# Substitutions in a minibinder against a BlaI/MecI/CopY family regulator

The surface covered by the binder was a largely helical stretch of hydrophobic side chains, bordered by acidic and basic residues. It belonged to a BlaI/MecI/CopY family transcriptional regulator from Gammaproteobacteria. The starting design, an 86-residue minibinder, met it mainly with its second and third helices.

Target sequence: MIDFMSLSDFELEVMQLFWVHKEASAPQIHKLIEQKRAVKYTTVKTIIDRLEKKHSLKRSRTEGRTIFYAPISEKQTVSTPLIKEFINKVFLGKSRPLAAHILEEEELTLEDIEYLETLLKERKKDLK

Starting design: SEEEERRRARRRLRRLKRRMQRAIDRYLAAKEAAASGSGEPPSDERRYIIRLIRQARYLLERLYEQGNYRAFRLIAFIAEVLLRQV

Predicted starting complex, target first:
Amino acid sequence: MIDFMSLSDFELEVMQLFWVHKEASAPQIHKLIEQKRAVKYTTVKTIIDRLEKKHSLKRSRTEGRTIFYAPISEKQTVSTPLIKEFINKVFLGKSRPLAAHILEEEELTLEDIEYLETLLKERKKDLK
Amino acid sequence: SEEEERRRARRRLRRLKRRMQRAIDRYLAAKEAAASGSGEPPSDERRYIIRLIRQARYLLERLYEQGNYRAFRLIAFIAEVLLRQV
């Protein structure tokens, strides 16, 4: 089960690579990141180990001595609680000043606004 | 129809993924330059917005695959606003 709301910035970067490539080894992830910026292999390996420990990645297969990983949540359905958590973070957290800009989007329909209100209203219930 | 809604979401997802990746890449480049002494580190606000963008990208990809276009549409609007801030 993935808890992407609690992942660090680097953990999220690594998870993104696993979503794109579906399955990868630590050397493959290291090579992909190294194309854009300097990073040590041991740093990448540590992050992958941490993601496995957090149950964001699983070992999918082994080829010789090389371990391959895949995202655990690849087949999981995004649940309403996860959607609510993100919406509440945007509208009630540090990005609250942006909420007005979101609500001013001309393409938002009444249905969109009502859906948003439902998600935010459940926040009040959840706090009790 | 559902097929039409899926095609619209696919096009929007493709466009948003490119924009979100560019914003993330610019942020990472700024962070790297600061670590090498070549400028100011990105603000905490910018870091926070990029974090939301990464979370939005994950949600958009999953919601599209699930066919949850109602939630996809809402998250897409949020992503577009976040992208304008960086």

All structures and binding changes described here were computed, not measured. Each variant was made from, and compared with, the working design, meaning the highest-ranked sequence up to that point. Substitutions always refer to the binder.

## 1. Y27F and L63K

Y27F in helix 1 and L63K in helix 2 together ranked far lower than the starting design. Binder Tyr27 had made no steady contact, whereas Leu63 had rested against target Val78. A charged lysine may have been a poor match for that nonpolar neighbor, but the variant could not be placed reliably on the target, so its contacts offered no explanation. Neither substitution was kept.

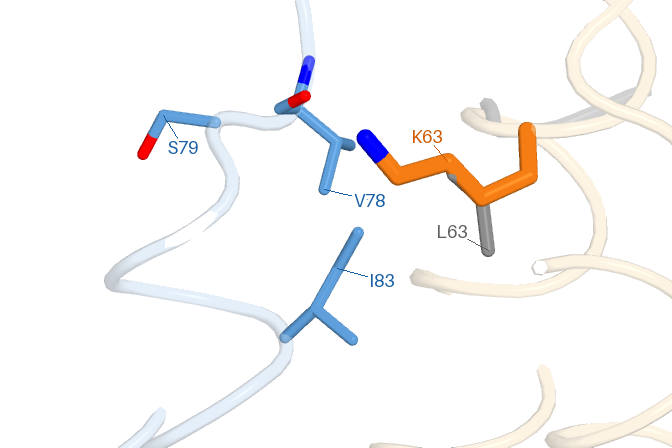
L63K is shown near target Val78, Ser79 and Ile83, with the variant laid onto the earlier design's pose, the old side chain in gray, the new one in orange and target residues in blue. Here and below, any dashes link polar atoms that lie close in one sampled model; the discussion ignores those that don't recur across predictions.

## 2. R62K and Q66L

The helix 2 pair R62K and Q66L was predicted to impair binding severely. Binder Arg62 had lain against target Trp19 and Val78, while Gln66 had touched Thr77 and hydrogen-bonded to the Val78 backbone. Lys62 found no stable partner, and Leu66, whose side chain cannot form hydrogen bonds, only grazed target Gln16, Trp19 and Ser79. The binder also shifted, losing the salt bridge from its Asp25 to target Lys36. This wider rearrangement may have mattered more than any single contact, and the pair was discarded.

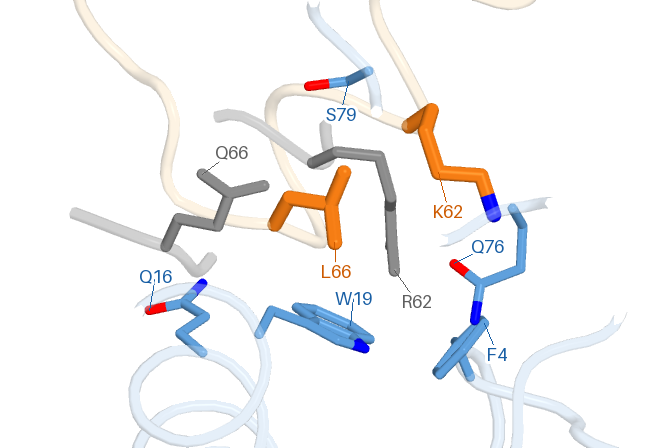
Q66L and R62K are shown near target Gln16, Trp19, Gln76 and Ser79, with the old binder laid onto the new pose.

## 3. R51I and L52M

R51I and L52M, neighbors in helix 2, were predicted to be tolerated, with no real gain, and were not retained. Binder Arg51 had formed a salt bridge with target Asp9 and hydrogen bonds to the backbone of Met5 and Leu7; isoleucine instead made nonpolar contact with Phe4 and Met5. Binder Leu52 had touched target Phe86, Lys89 and Val90, while methionine kept Val90 and reached Leu98. A new salt bridge from binder Lys31 to target Asp9 may have offset the one lost.

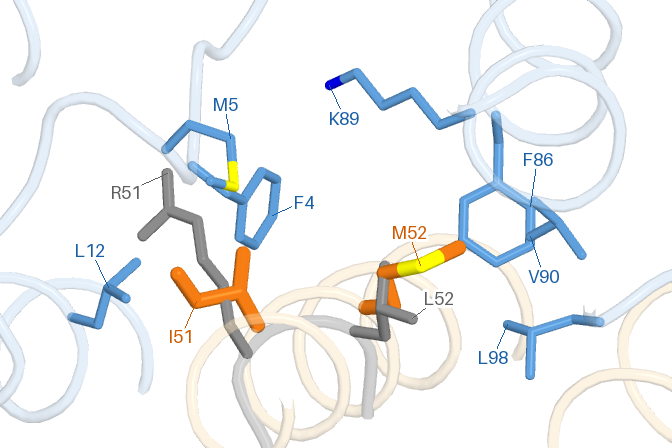
R51I and L52M are shown among target Phe4, Met5, Phe86, Val90 and Leu98.

## 4. F77Y and R84L

With F77Y and R84L in helix 3, the variant underperformed in silico and was set aside. Binder Tyr77 touched the same target loop residues as the phenylalanine had: Glu105, Glu107 and Leu108. Leu84, however, lost the arginine's salt bridge to target Glu105 and found no replacement. Removing a positive charge beside this acidic loop was a plausible cause, although an effect of the tyrosine hydroxyl could not be excluded.

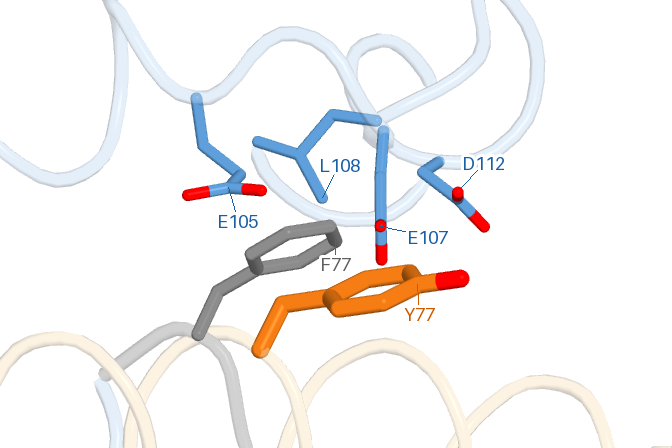
F77Y is shown beside target Glu105, Glu107, Leu108 and Asp112.

## 5. R54Y and R70K

R54Y in helix 2, combined with R70K in helix 3, was predicted to improve binding. Binder Arg54 had lain against target Leu12 and Glu13, whereas tyrosine contacted Phe4, Leu12 and Gln16. An aromatic ring plausibly suited this partly hydrophobic patch better than a charged group. Lys70 preserved the arginine's contact with target Tyr115, and binder Tyr27 gained a hydrogen bond to target Asp9. The two substitutions were not tested apart, and both entered the working design.

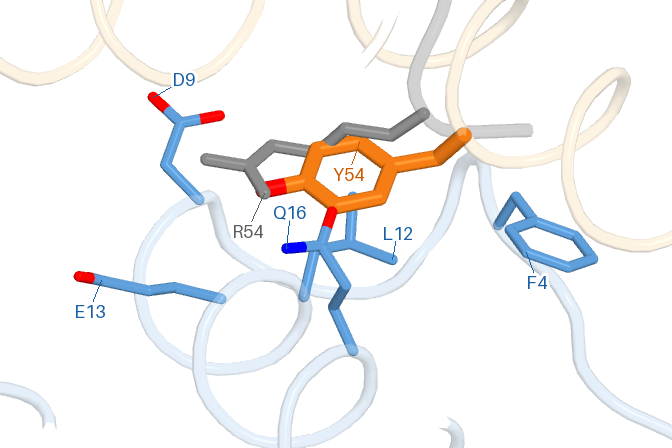
R54Y is shown among target Phe4, Leu12, Glu13 and Gln16.

## 6. R62Q and F77V

Introducing R62Q in helix 2 and F77V in helix 3 left the ranking essentially unchanged. Binder Gln62 touched target Val78, as the arginine had, suggesting that this contact needed no positive charge. In the working design, Phe77 had contacted only target Leu108; the smaller valine also met Glu105 and Glu107. These additions brought no net predicted benefit, and the pair was not carried forward.

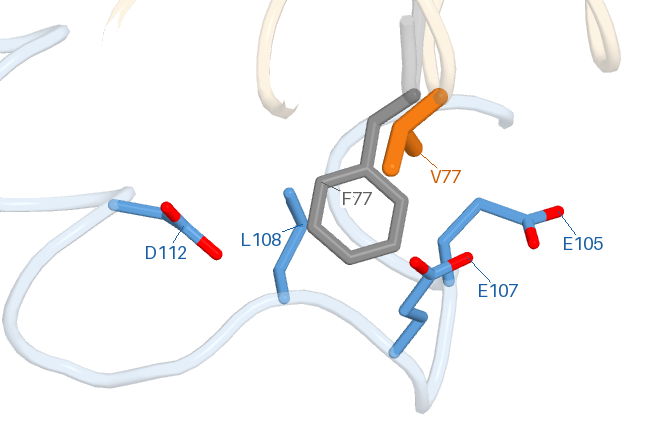
F77V is shown next to target Glu105, Glu107 and Leu108.

## 7. L63F and R73L

The combination of L63F in helix 2 and R73L in helix 3 was predicted to be highly damaging. Binder Phe63 kept the leucine's contact with target Val78 and added Ile83, although neighboring binder Leu59 lost its own contact with Val78. Leu73 gave up the arginine's salt bridge to target Asp112 and no longer engaged the target consistently. The lost charge pair, the extra bulk at position 63, or both could have been responsible. The working design stayed as it was.

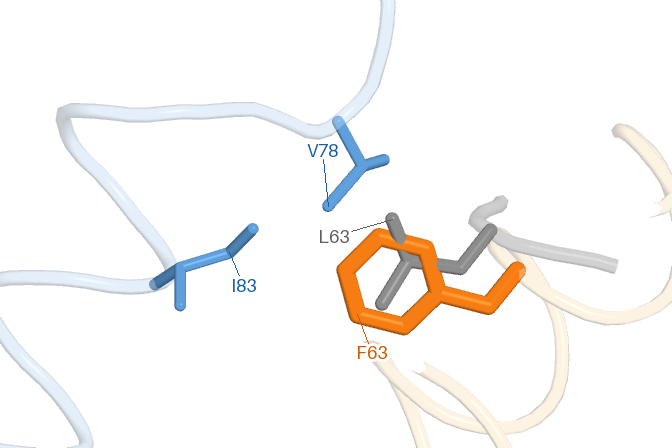
L63F is shown against target Val78 and Ile83.

## 8. L52S

On its own, L52S in helix 2 ranked lower and was rejected. Binder Leu52 had nestled against target Met5, Phe86 and Val90. The small, polar serine left all three and formed a hydrogen bond to target Lys89. Together with the tolerance of methionine in variant 3, this suggested that the site favored a sizeable hydrophobic side chain, for which the hydrogen bond was a poor exchange.

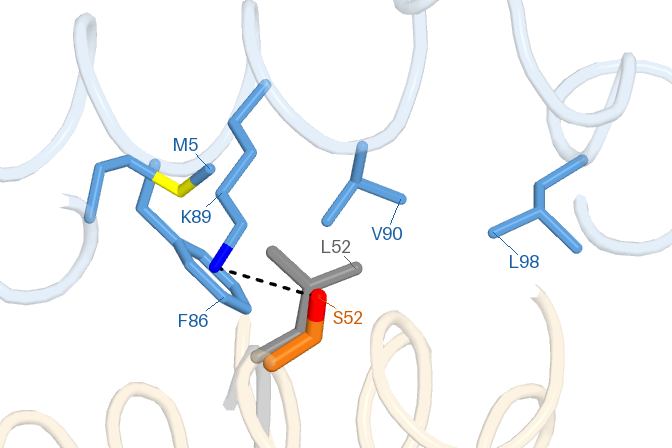
L52S is shown amid target Met5, Phe86, Lys89 and Val90.

## 9. R51F

The single helix 2 substitution R51F was expected to hurt binding and was not adopted. Phenylalanine retained the contacts of binder Arg51 with target Met5 and Leu12, but lost its salt bridge to Asp9 and its hydrogen bonds to the backbone of Phe4 and Leu7. Those losses probably contributed. Yet isoleucine had been tolerated here in variant 3, alongside L52M, so side-chain shape or compensation by nearby residues may also have counted.

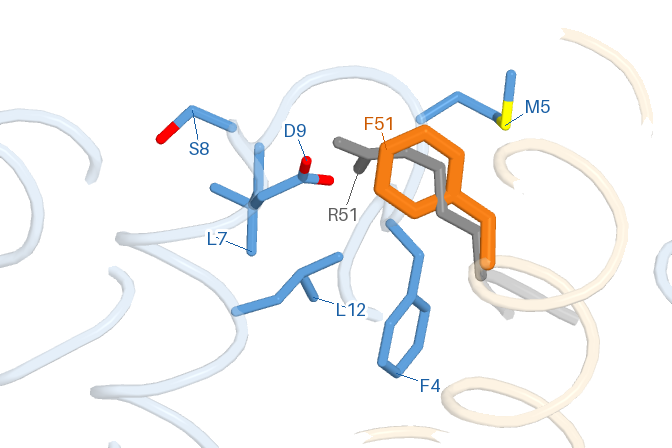
R51F is shown near target Phe4, Met5, Leu7, Asp9 and Leu12.

## 10. I78V

I78V in helix 3 ranked about level with the working design, which therefore kept its isoleucine. Both side chains contacted target Phe86, Val90 and Ile102. Valine is one carbon smaller but similarly branched and nonpolar, which apparently sufficed for this hydrophobic cluster.

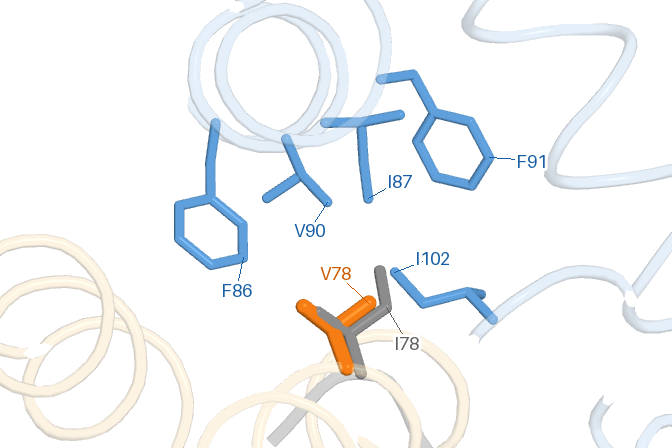
I78V is shown among target Phe86, Val90 and Ile102.

## 11. R57D and F77I

The variant carrying R57D in helix 2 and F77I in helix 3 outperformed the working design in silico and replaced it. Binder Asp57 hydrogen-bonded to target Gln16, as Arg57 had, despite the reversed charge. Ile77 extended the phenylalanine's contact with target Leu108 to Glu105 and Glu107, and binder Arg12 gained a salt bridge to target Glu107. Isoleucine may have fitted this loop well, but valine had produced the same contacts in variant 6 without a gain. The contacts alone thus did not explain the result, and neither substitution could be credited separately.

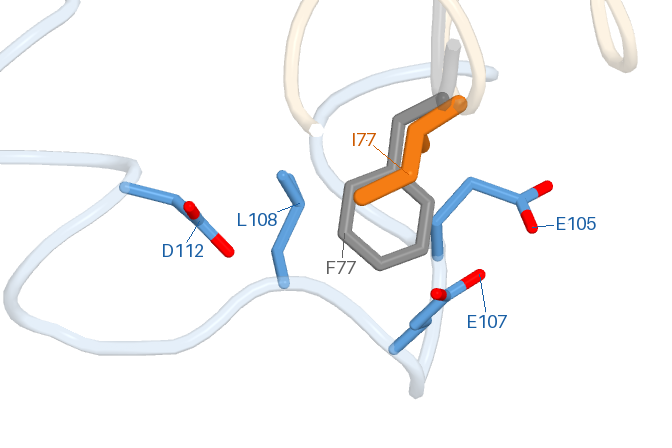
F77I is shown alongside target Glu105, Glu107 and Leu108.

## 12. R47K and L52K

Together, R47K and L52K in helix 2 were predicted to impair binding, and both were dropped. Binder Arg47 had formed a salt bridge with target Asp9, which the shorter lysine only brushed. Lys52 kept the leucine's contact with target Phe86 but lost Lys89 and Val90. A charge in this hydrophobic site, close to target Lys89, was probably unfavorable, in keeping with the serine result, though the weakened contact at position 47 may have shared the blame.

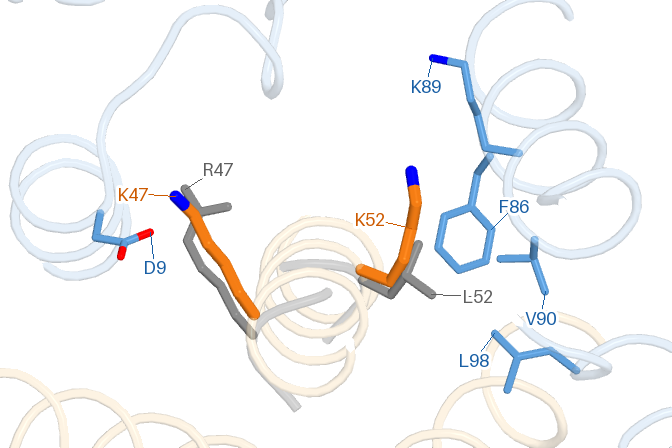
L52K and R47K are shown with target Asp9, Phe86, Lys89 and Val90.

## 13. Y58F

Y58F in helix 2 was predicted to be neutral and was not taken forward. Binder Tyr58 had contacted target Ile2, Phe4, Trp19 and Leu82, and phenylalanine retained all but Leu82. The aromatic ring therefore seemed to do most of the work in this nonpolar patch, with little help from the hydroxyl.

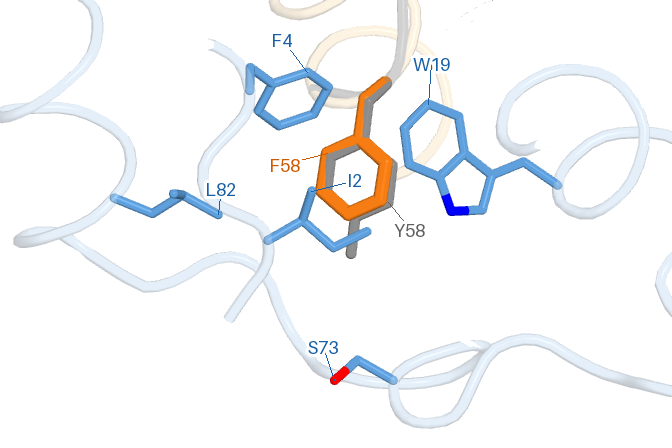
Y58F is shown among target Ile2, Phe4, Trp19 and Leu82.

## 14. R62Q and Q66E

Pairing R62Q with Q66E in helix 2 made little difference to the ranking, so the working design stood. Binder Arg62 had touched target Val78 and hydrogen-bonded to the Lys75 backbone, whereas Gln62 had no lasting contact. Glu66 touched only target Gln76, losing the glutamine's hydrogen bonds to the backbone of Gln76 and Val78. These bonds appeared dispensable, so the large drop in variant 2 more likely reflected its particular side chains or its shifted pose.

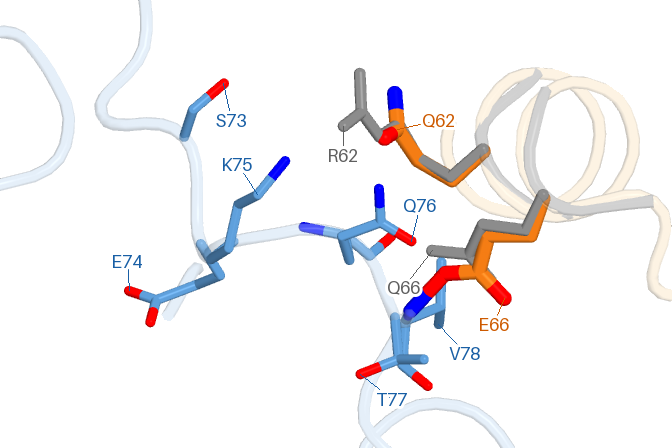
Q66E and R62Q are shown along target Lys75, Gln76, Thr77 and Val78.

## 15. Q55M

The helix 2 substitution Q55M was predicted to be advantageous and joined the working design. Binder Gln55 had contacted target Phe4 and Phe86; methionine kept both and added Glu85. A flexible, nonpolar side chain plausibly suited the two aromatic rings better than a polar amide, which is costly to remove from water. Binder Tyr48 also gained contact with target Met5. As the only substitution, Q55M could be credited with the predicted gain.

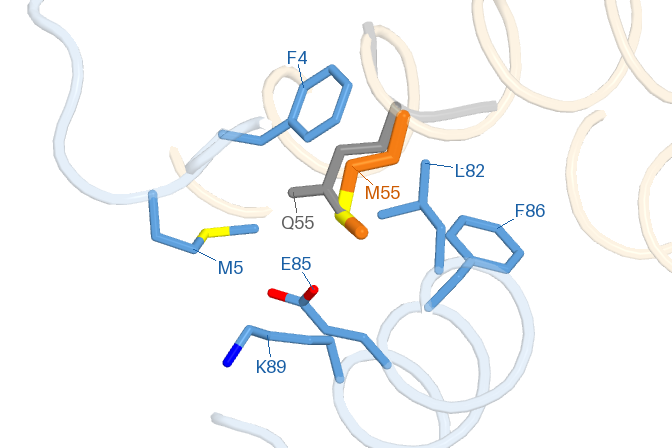
Q55M is shown with target Phe4, Glu85 and Phe86.

## 16. E45R and E65I

E45R and E65I, toward opposite ends of helix 2, were predicted to be tolerated without benefit and were not kept. Binder Glu45 had hydrogen-bonded to target Ser95, while arginine only skimmed Leu98. Ile65 lost the glutamate's salt bridge to target Lys22 and made no regular contact. These polar interactions may have contributed little, or been offset by new packing such as that of binder Ile49 against target Leu98.

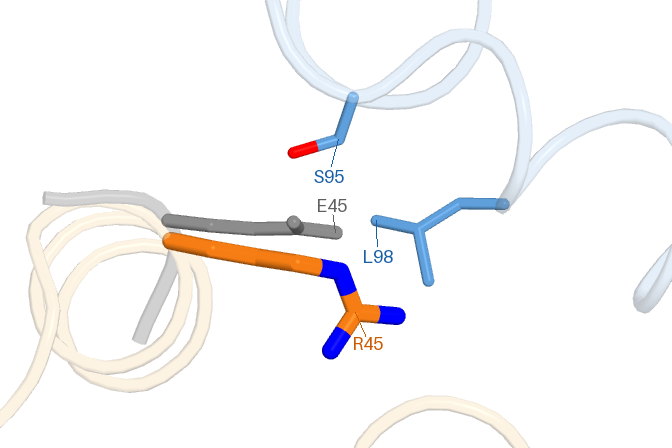
E45R is shown near target Ser95 and Leu98.

## The final design and the preferences of the target

The best design was variant 15, which carried R54Y, Q55M, R57D, R70K and F77I. It ranked far higher than the starting design, and its interface was predicted with confidence.

Final design: SEEEERRRARRRLRRLKRRMQRAIDRYLAAKEAAASGSGEPPSDERRYIIRLIYMADYLLERLYEQGNYKAFRLIAIIAEVLLRQV

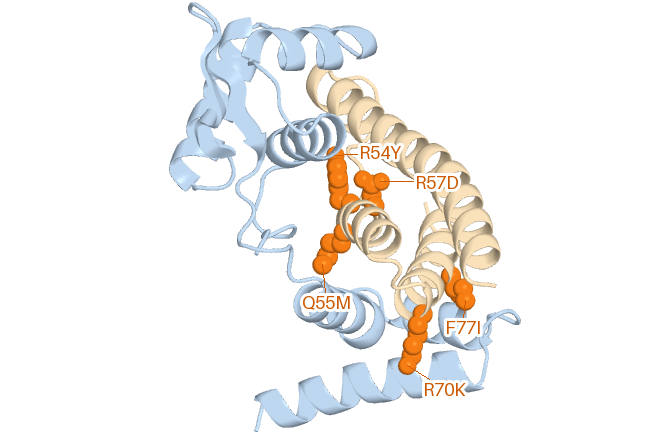
The whole final complex is shown with the target in pale blue, the binder in pale orange and the side chains that differ from the start as orange spheres.

The predictions favored a hydrophobic center built around target Phe4, Phe86 and Val90. On the binder, this meant leucine or possibly methionine at position 52, methionine at 55, an aromatic ring at 58, and isoleucine or valine at 78. Tyrosine at 54 and isoleucine at 77 were favored only as members of pairs. Binder Leu59, Leu74, Val81 and Leu82 extended the nonpolar surface but were never varied.

Around this center, the predictions favored keeping binder Arg47 and Arg51 opposite target Asp9, and Arg73 and Arg84 opposite the acidic stretch of Glu105, Glu107 and Asp112. The evidence for Arg47, Arg73 and Arg84 came only from paired substitutions. Binder positions 45, 62, 65 and 66 accepted some changes, although R62K with Q66L was strongly disfavored.

The predictions argued against small polar or charged side chains at binder position 52, phenylalanine at 51, and leucine in place of the helix 3 arginines facing the acidic stretch. They also gave reason to leave binder Leu63 alone, since both variants that altered it ranked far lower, albeit each with a second substitution.